A nanobody against a Staphylococcus transcription regulator, change by change

A tyrosine on a helix of this Staphylococcus transcription regulator offers a binder an aromatic ring to lean on and polar groups for hydrogen bonds. Beside it runs a loop with an exposed backbone.

The target sequence: MKNKVSNYRRYIGLTQNQMANNLKISVTAYRNKERGITPFKDSEKVFIKNKLIENGIKDITIDDIFFN

The starting nanobody: QVQLVETGGGLVQPGGSLRLSCTASGFTFGNYYMNWVRQAPGKGLEWLSGIHGHTGAAYYADSVKGRFTISRDNAKNTLYLQMNSLQPDDTAVYFCAKQVVRVTGGILRDIFDIWGQGTQVTVSS

Nothing here is measured in a lab: a model computes every structure and every effect on binding. Residues are numbered sequentially along each chain, not by an antibody scheme.

That tyrosine is Tyr11. At the start, the nanobody's CDR3 loop touches it and follows the target from Gly56 to Ile60. CDR1 meets target Glu54 to Gly56, while CDR2 covers Tyr11 to Leu14 and reaches Asn55. Each variant is built from and compared with the best design so far, called the working design.

Problem: What does H52N do in CDR2?

Solution: It is predicted to strengthen binding and enters the working design. His52 hydrogen bonds to the backbone of target Tyr11 and rests on Ile12, whereas the smaller Asn52 only grazes that stretch. However, binder Tyr33 now lies against Tyr11, and binder Gln99 hydrogen bonds to it. Removing the ring may let these neighbours settle around the tyrosine.

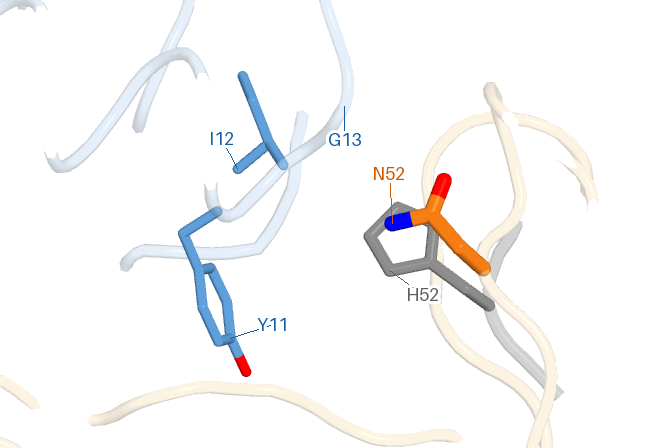
H52N beside target Tyr11, Ile12 and Gly13, with the old side chain gray, the new one orange and target residues blue. Only one of the repeated predictions is pictured each time, with dashes for its possible hydrogen bonds; a bond that most other predictions lack is treated as absent in the text.

Problem: How does the pair Y32F/L108M fare?

Solution: The predicted effect is positive, and both changes are kept. Without a hydroxyl, Phe32 loses the hydrogen bond to the backbone of target Glu54, but covers Asn55 as well as Gly56. In CDR3, flexible Met108 lies against target Tyr8 and Tyr11, where leucine only brushes Tyr8. Binder Val103 loses touch with target Ile60. Better packing may explain the gain, though neither change can be credited alone.

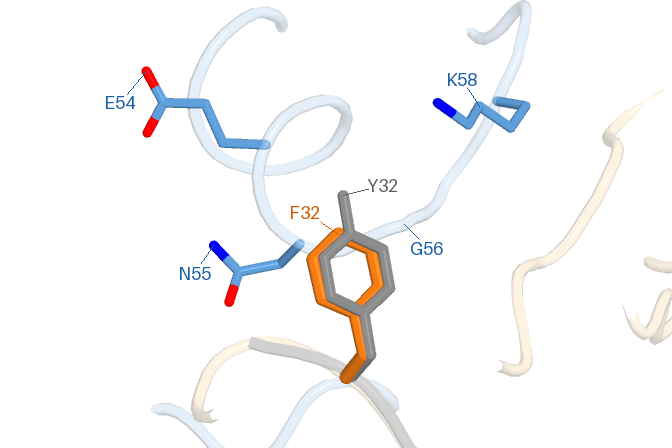
Y32F beside target Glu54, Asn55, Gly56 and Lys58.

Problem: What follows from N52S/V103T?

Solution: The pair is expected to reduce affinity sharply and is dropped. In the working design, Asn52 now hydrogen bonds to the backbone of target Tyr11, and Val103 pairs backbones with target Lys58. The variant cannot be placed reliably. Serine's shorter reach or threonine's polarity could be responsible.

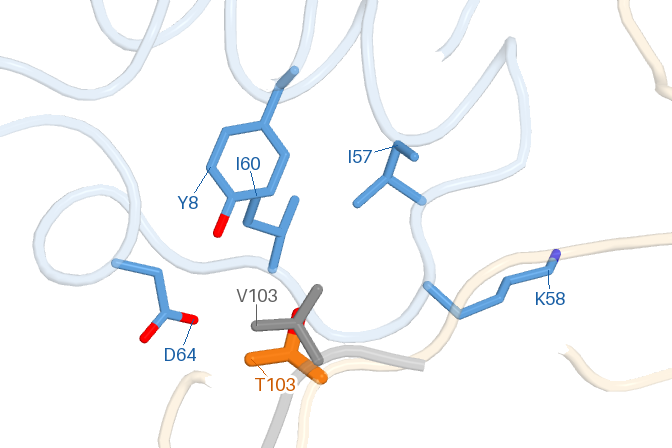
V103T laid onto the earlier design's pose, near target Tyr8, Ile57, Lys58 and Ile60.

Problem: What does V101L do in CDR3?

Solution: Predicted binding is about the same, so valine stays. Both residues nestle against target Tyr11 and Ile57 and form backbone hydrogen bonds with Gly56 and Lys58. Leucine also reaches target Tyr8, as does binder Val103, but binder Met108 leaves Tyr11. The gains and the loss may cancel.

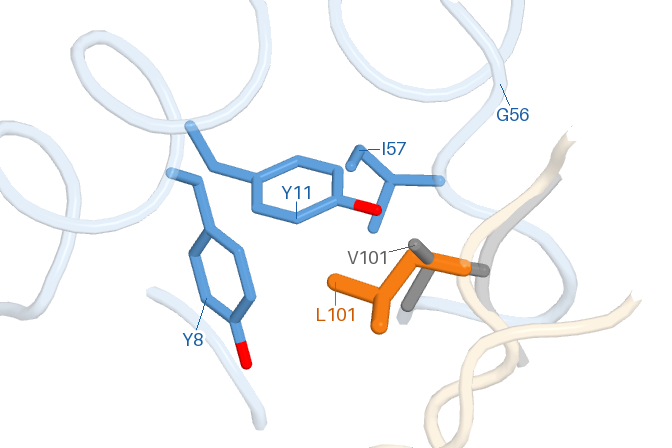
V101L among target Tyr8, Tyr11, Gly56 and Ile57.

Problem: How does the interface respond to V103D?

Solution: The change is predicted to weaken binding greatly, and no dependable complex emerges. Aspartate could in principle keep valine's backbone bond to target Lys58, so the likelier trouble is a charge placed near hydrophobic Ile57 and Ile60.

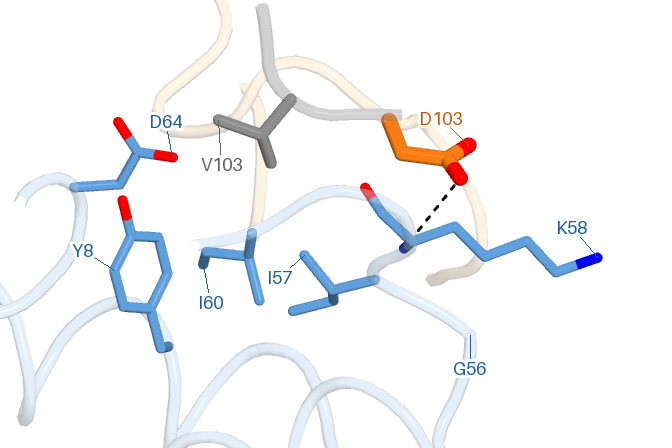
V103D near target Tyr8, Ile57, Lys58, Ile60 and Asp64.

Problem: What comes of V100I?

Solution: Expected affinity hardly moves, and Val100 remains. Isoleucine touches the same target residues, Gly56 and Lys58, so its extra carbon appears to find nothing new.

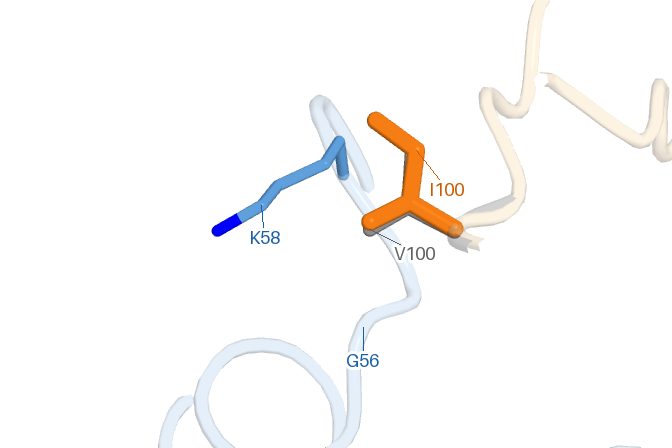
V100I beside target Gly56 and Lys58.

Problem: What is the effect of R102H?

Solution: The predicted effect is neutral, and arginine stays. Its salt bridge to target Asp59 becomes a hydrogen bond from histidine, suggesting that a full positive charge is not needed here.

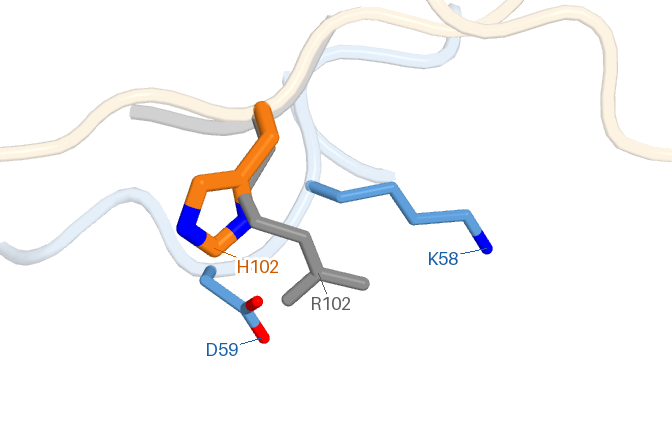
R102H beside target Lys58 and Asp59.

Problem: In CDR1, how does F32R fare?

Solution: A large drop in affinity is expected. Phe32 lays a flat ring over target Asn55 and Gly56, while the arginine variant has no trustworthy placement. Glycine leaves the backbone open to a ring, and a flexible, charged chain probably covers it poorly.

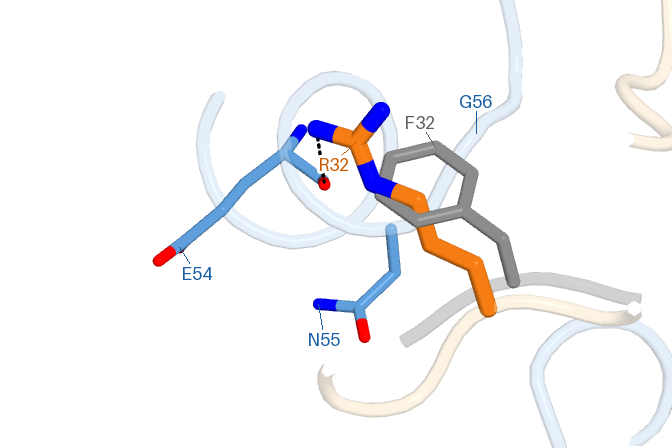
F32R beside target Glu54, Asn55 and Gly56.

Problem: What happens with H54F in CDR2?

Solution: The predicted effect is strongly negative. His54 sits against target Gly13 and Leu14 and hydrogen bonds to Asn55. The variant's position is uncertain, but phenylalanine is larger and lacks the ring nitrogens for that bond, either of which could matter.

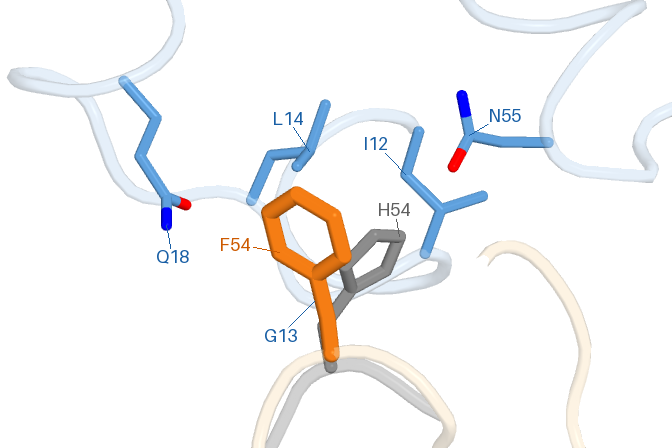
H54F near target Gly13, Leu14, Gln18 and Asn55.

Problem: What does F32S do?

Solution: It is predicted to weaken binding severely, leaving no convincing complex. Serine is probably too small to cover target Asn55 and Gly56. Taken with the arginine result, this points to the value of the ring itself.

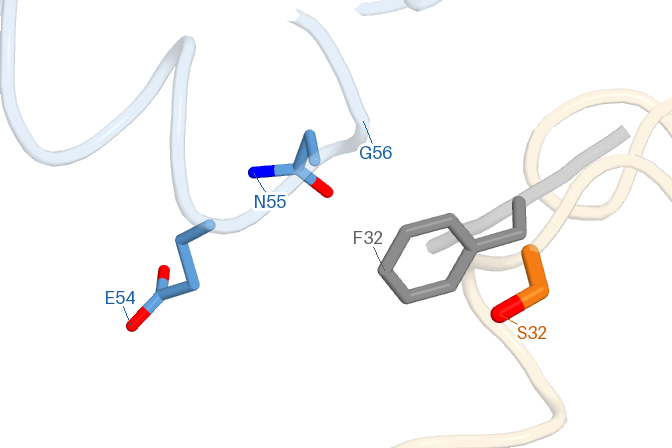
F32S beside target Glu54, Asn55 and Gly56.

Problem: How does H54E compare with the working design?

Solution: It is expected to reduce affinity greatly, and its placement is unresolved. Glutamate could accept a hydrogen bond from target Asn55, but it brings a charge and no ring to set against Gly13 and Leu14. Histidine seems to suit this spot by being both flat and polar.

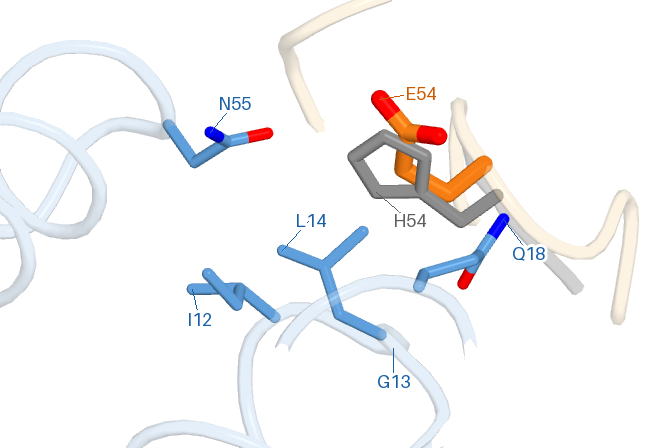
H54E near target Gly13, Leu14, Gln18 and Asn55.

Problem: What results from V101Q?

Solution: Predicted binding is far weaker, with no reliable bound arrangement. Valine and leucine both give target Tyr11 and Ile57 a nonpolar partner. Glutamine would likely bury an amide there without replacing its bonds to water.

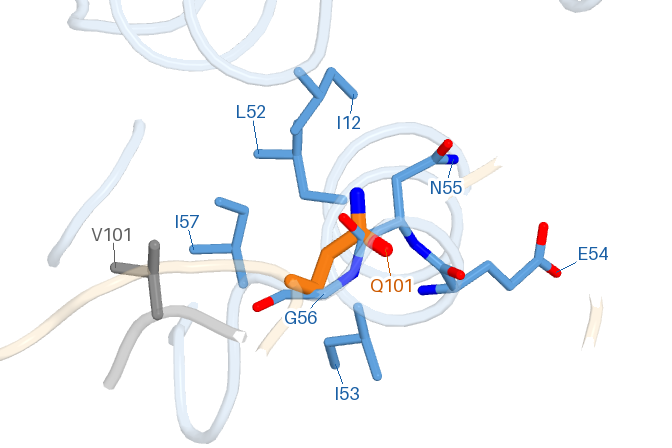
V101Q laid onto the earlier design's pose, near target Ile12, Asn55, Gly56 and Ile57.

Problem: What does N31R do in CDR1?

Solution: The predicted effect is negative, so Asn31 stays. Asparagine hydrogen bonds to the backbone of target Glu54 and leans on Asn55. Arginine touches both residues but loses that bond, which plausibly accounts for the cost.

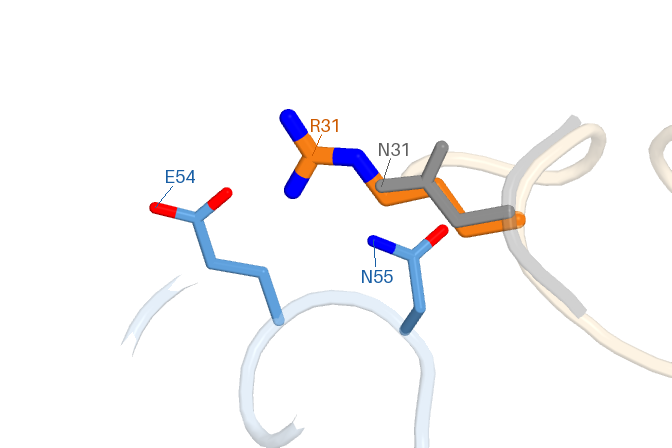
N31R beside target Glu54 and Asn55.

Problem: How does R102L fare?

Solution: Affinity is expected to stay level, and the change is not adopted. Leucine gives up the salt bridge and merely skims target Lys58 and Asp59. The bridge evidently adds little, as is common when water competes for both charges.

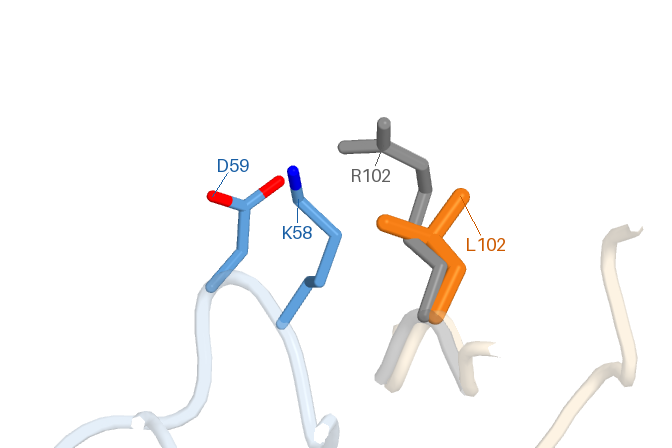
R102L beside target Lys58 and Asp59.

Problem: What happens with N31K?

Solution: It is predicted to weaken binding by a wide margin. Lysine keeps the contact with target Asn55 and forms a salt bridge with Glu54, yet it loses the backbone hydrogen bond, as arginine does. Charge pairing seems a poor substitute, though the contacts do not explain why lysine fares worse.

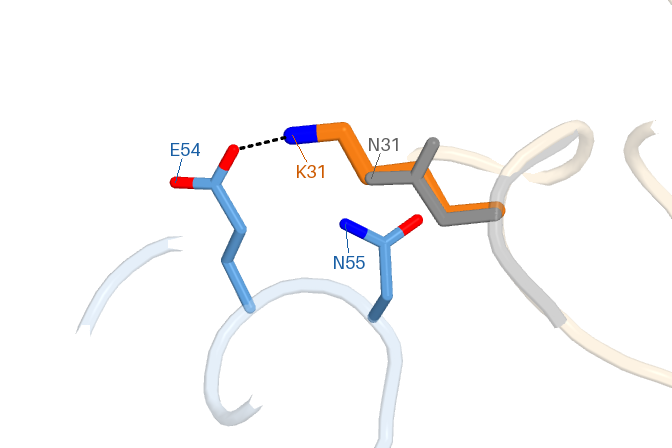
N31K beside target Glu54 and Asn55.

Problem: What comes of D110I in CDR3?

Solution: It is expected to enhance affinity and joins the working design. Asp110 hydrogen bonds to target Tyr11, while Ile110 makes no lasting contact with the target. Meanwhile, binder Val103 comes to rest on target Tyr8. The benefit may be indirect, from reshaping CDR3 or removing a charge that is costly to shield from water.

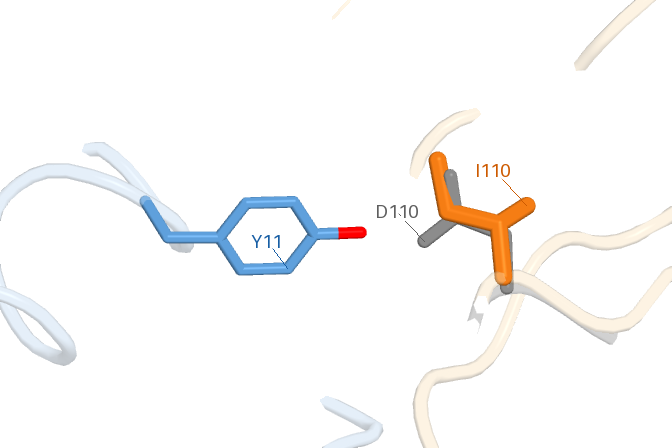
D110I near target Tyr11.

Problem: What is the effect of R102S?

Solution: Predicted binding is essentially unchanged, so arginine remains. Arg102 pairs with target Asp59 but also sits near the positive Lys58, which serine only just reaches. Losing an attraction and a repulsion together could explain why histidine, leucine and serine all come out even.

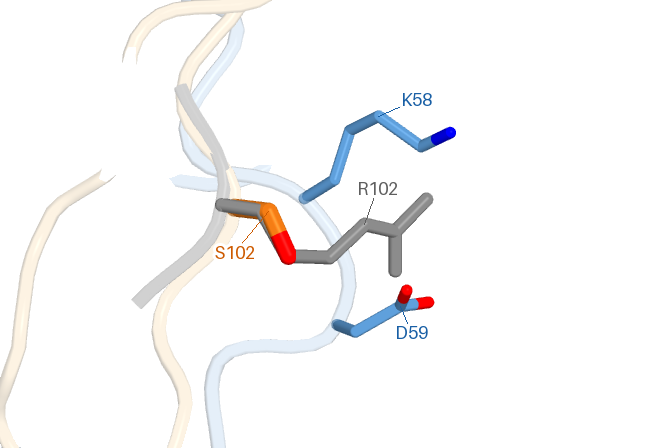
R102S beside target Lys58 and Asp59.

Problem: How does the pair N31T/F32K fare?

Solution: The predicted effect is heavily negative, and the variant finds no credible position on the target. It removes both the amide that bonds to target Glu54 and the ring over Asn55 and Gly56. Earlier variants suggest either loss could hurt, but their shares cannot be separated.

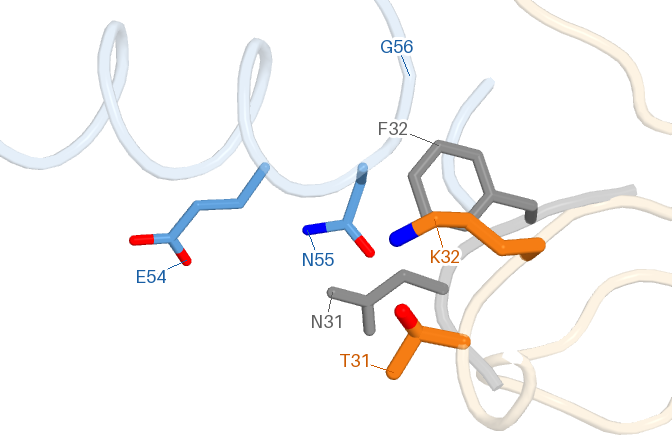
N31T/F32K beside target Glu54, Asn55 and Gly56.

The best design overall carries Y32F/H52N/L108M/D110I. It is predicted to bind far more strongly than the start, and its interface is modelled with confidence.

Its sequence: QVQLVETGGGLVQPGGSLRLSCTASGFTFGNFYMNWVRQAPGKGLEWLSGINGHTGAAYYADSVKGRFTISRDNAKNTLYLQMNSLQPDDTAVYFCAKQVVRVTGGIMRIIFDIWGQGTQVTVSS

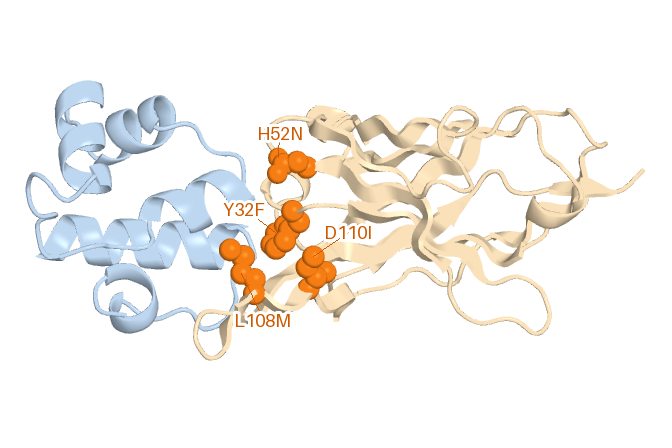
The final complex, with the target pale blue, the binder pale orange and side chains that differ from the start as orange spheres.

The predictions favor a binder that lays nonpolar side chains against the target's Tyr8, Tyr11 and Ile57 while pairing backbones with Gly56 and Lys58. Binder position 101 does both jobs, with valine or leucine. Valine or isoleucine serves at 100, Val103 and Met108 cover target Tyr8, and binder Tyr33 and Gln99 hydrogen bond to target Tyr11. Isoleucine is preferred to aspartate at 110, while 102 accepts varied side chains.

Around the target's Asn55, the predictions favor binder Asn31 for its bond to the Glu54 backbone, an aromatic ring at 32 and histidine's polar ring at 54. Nearby, compact asparagine is preferred to histidine at 52. The binder changes to avoid are long positive side chains at 31, loss of the ring at 32, phenylalanine or glutamate at 54, glutamine at 101 and aspartate at 103.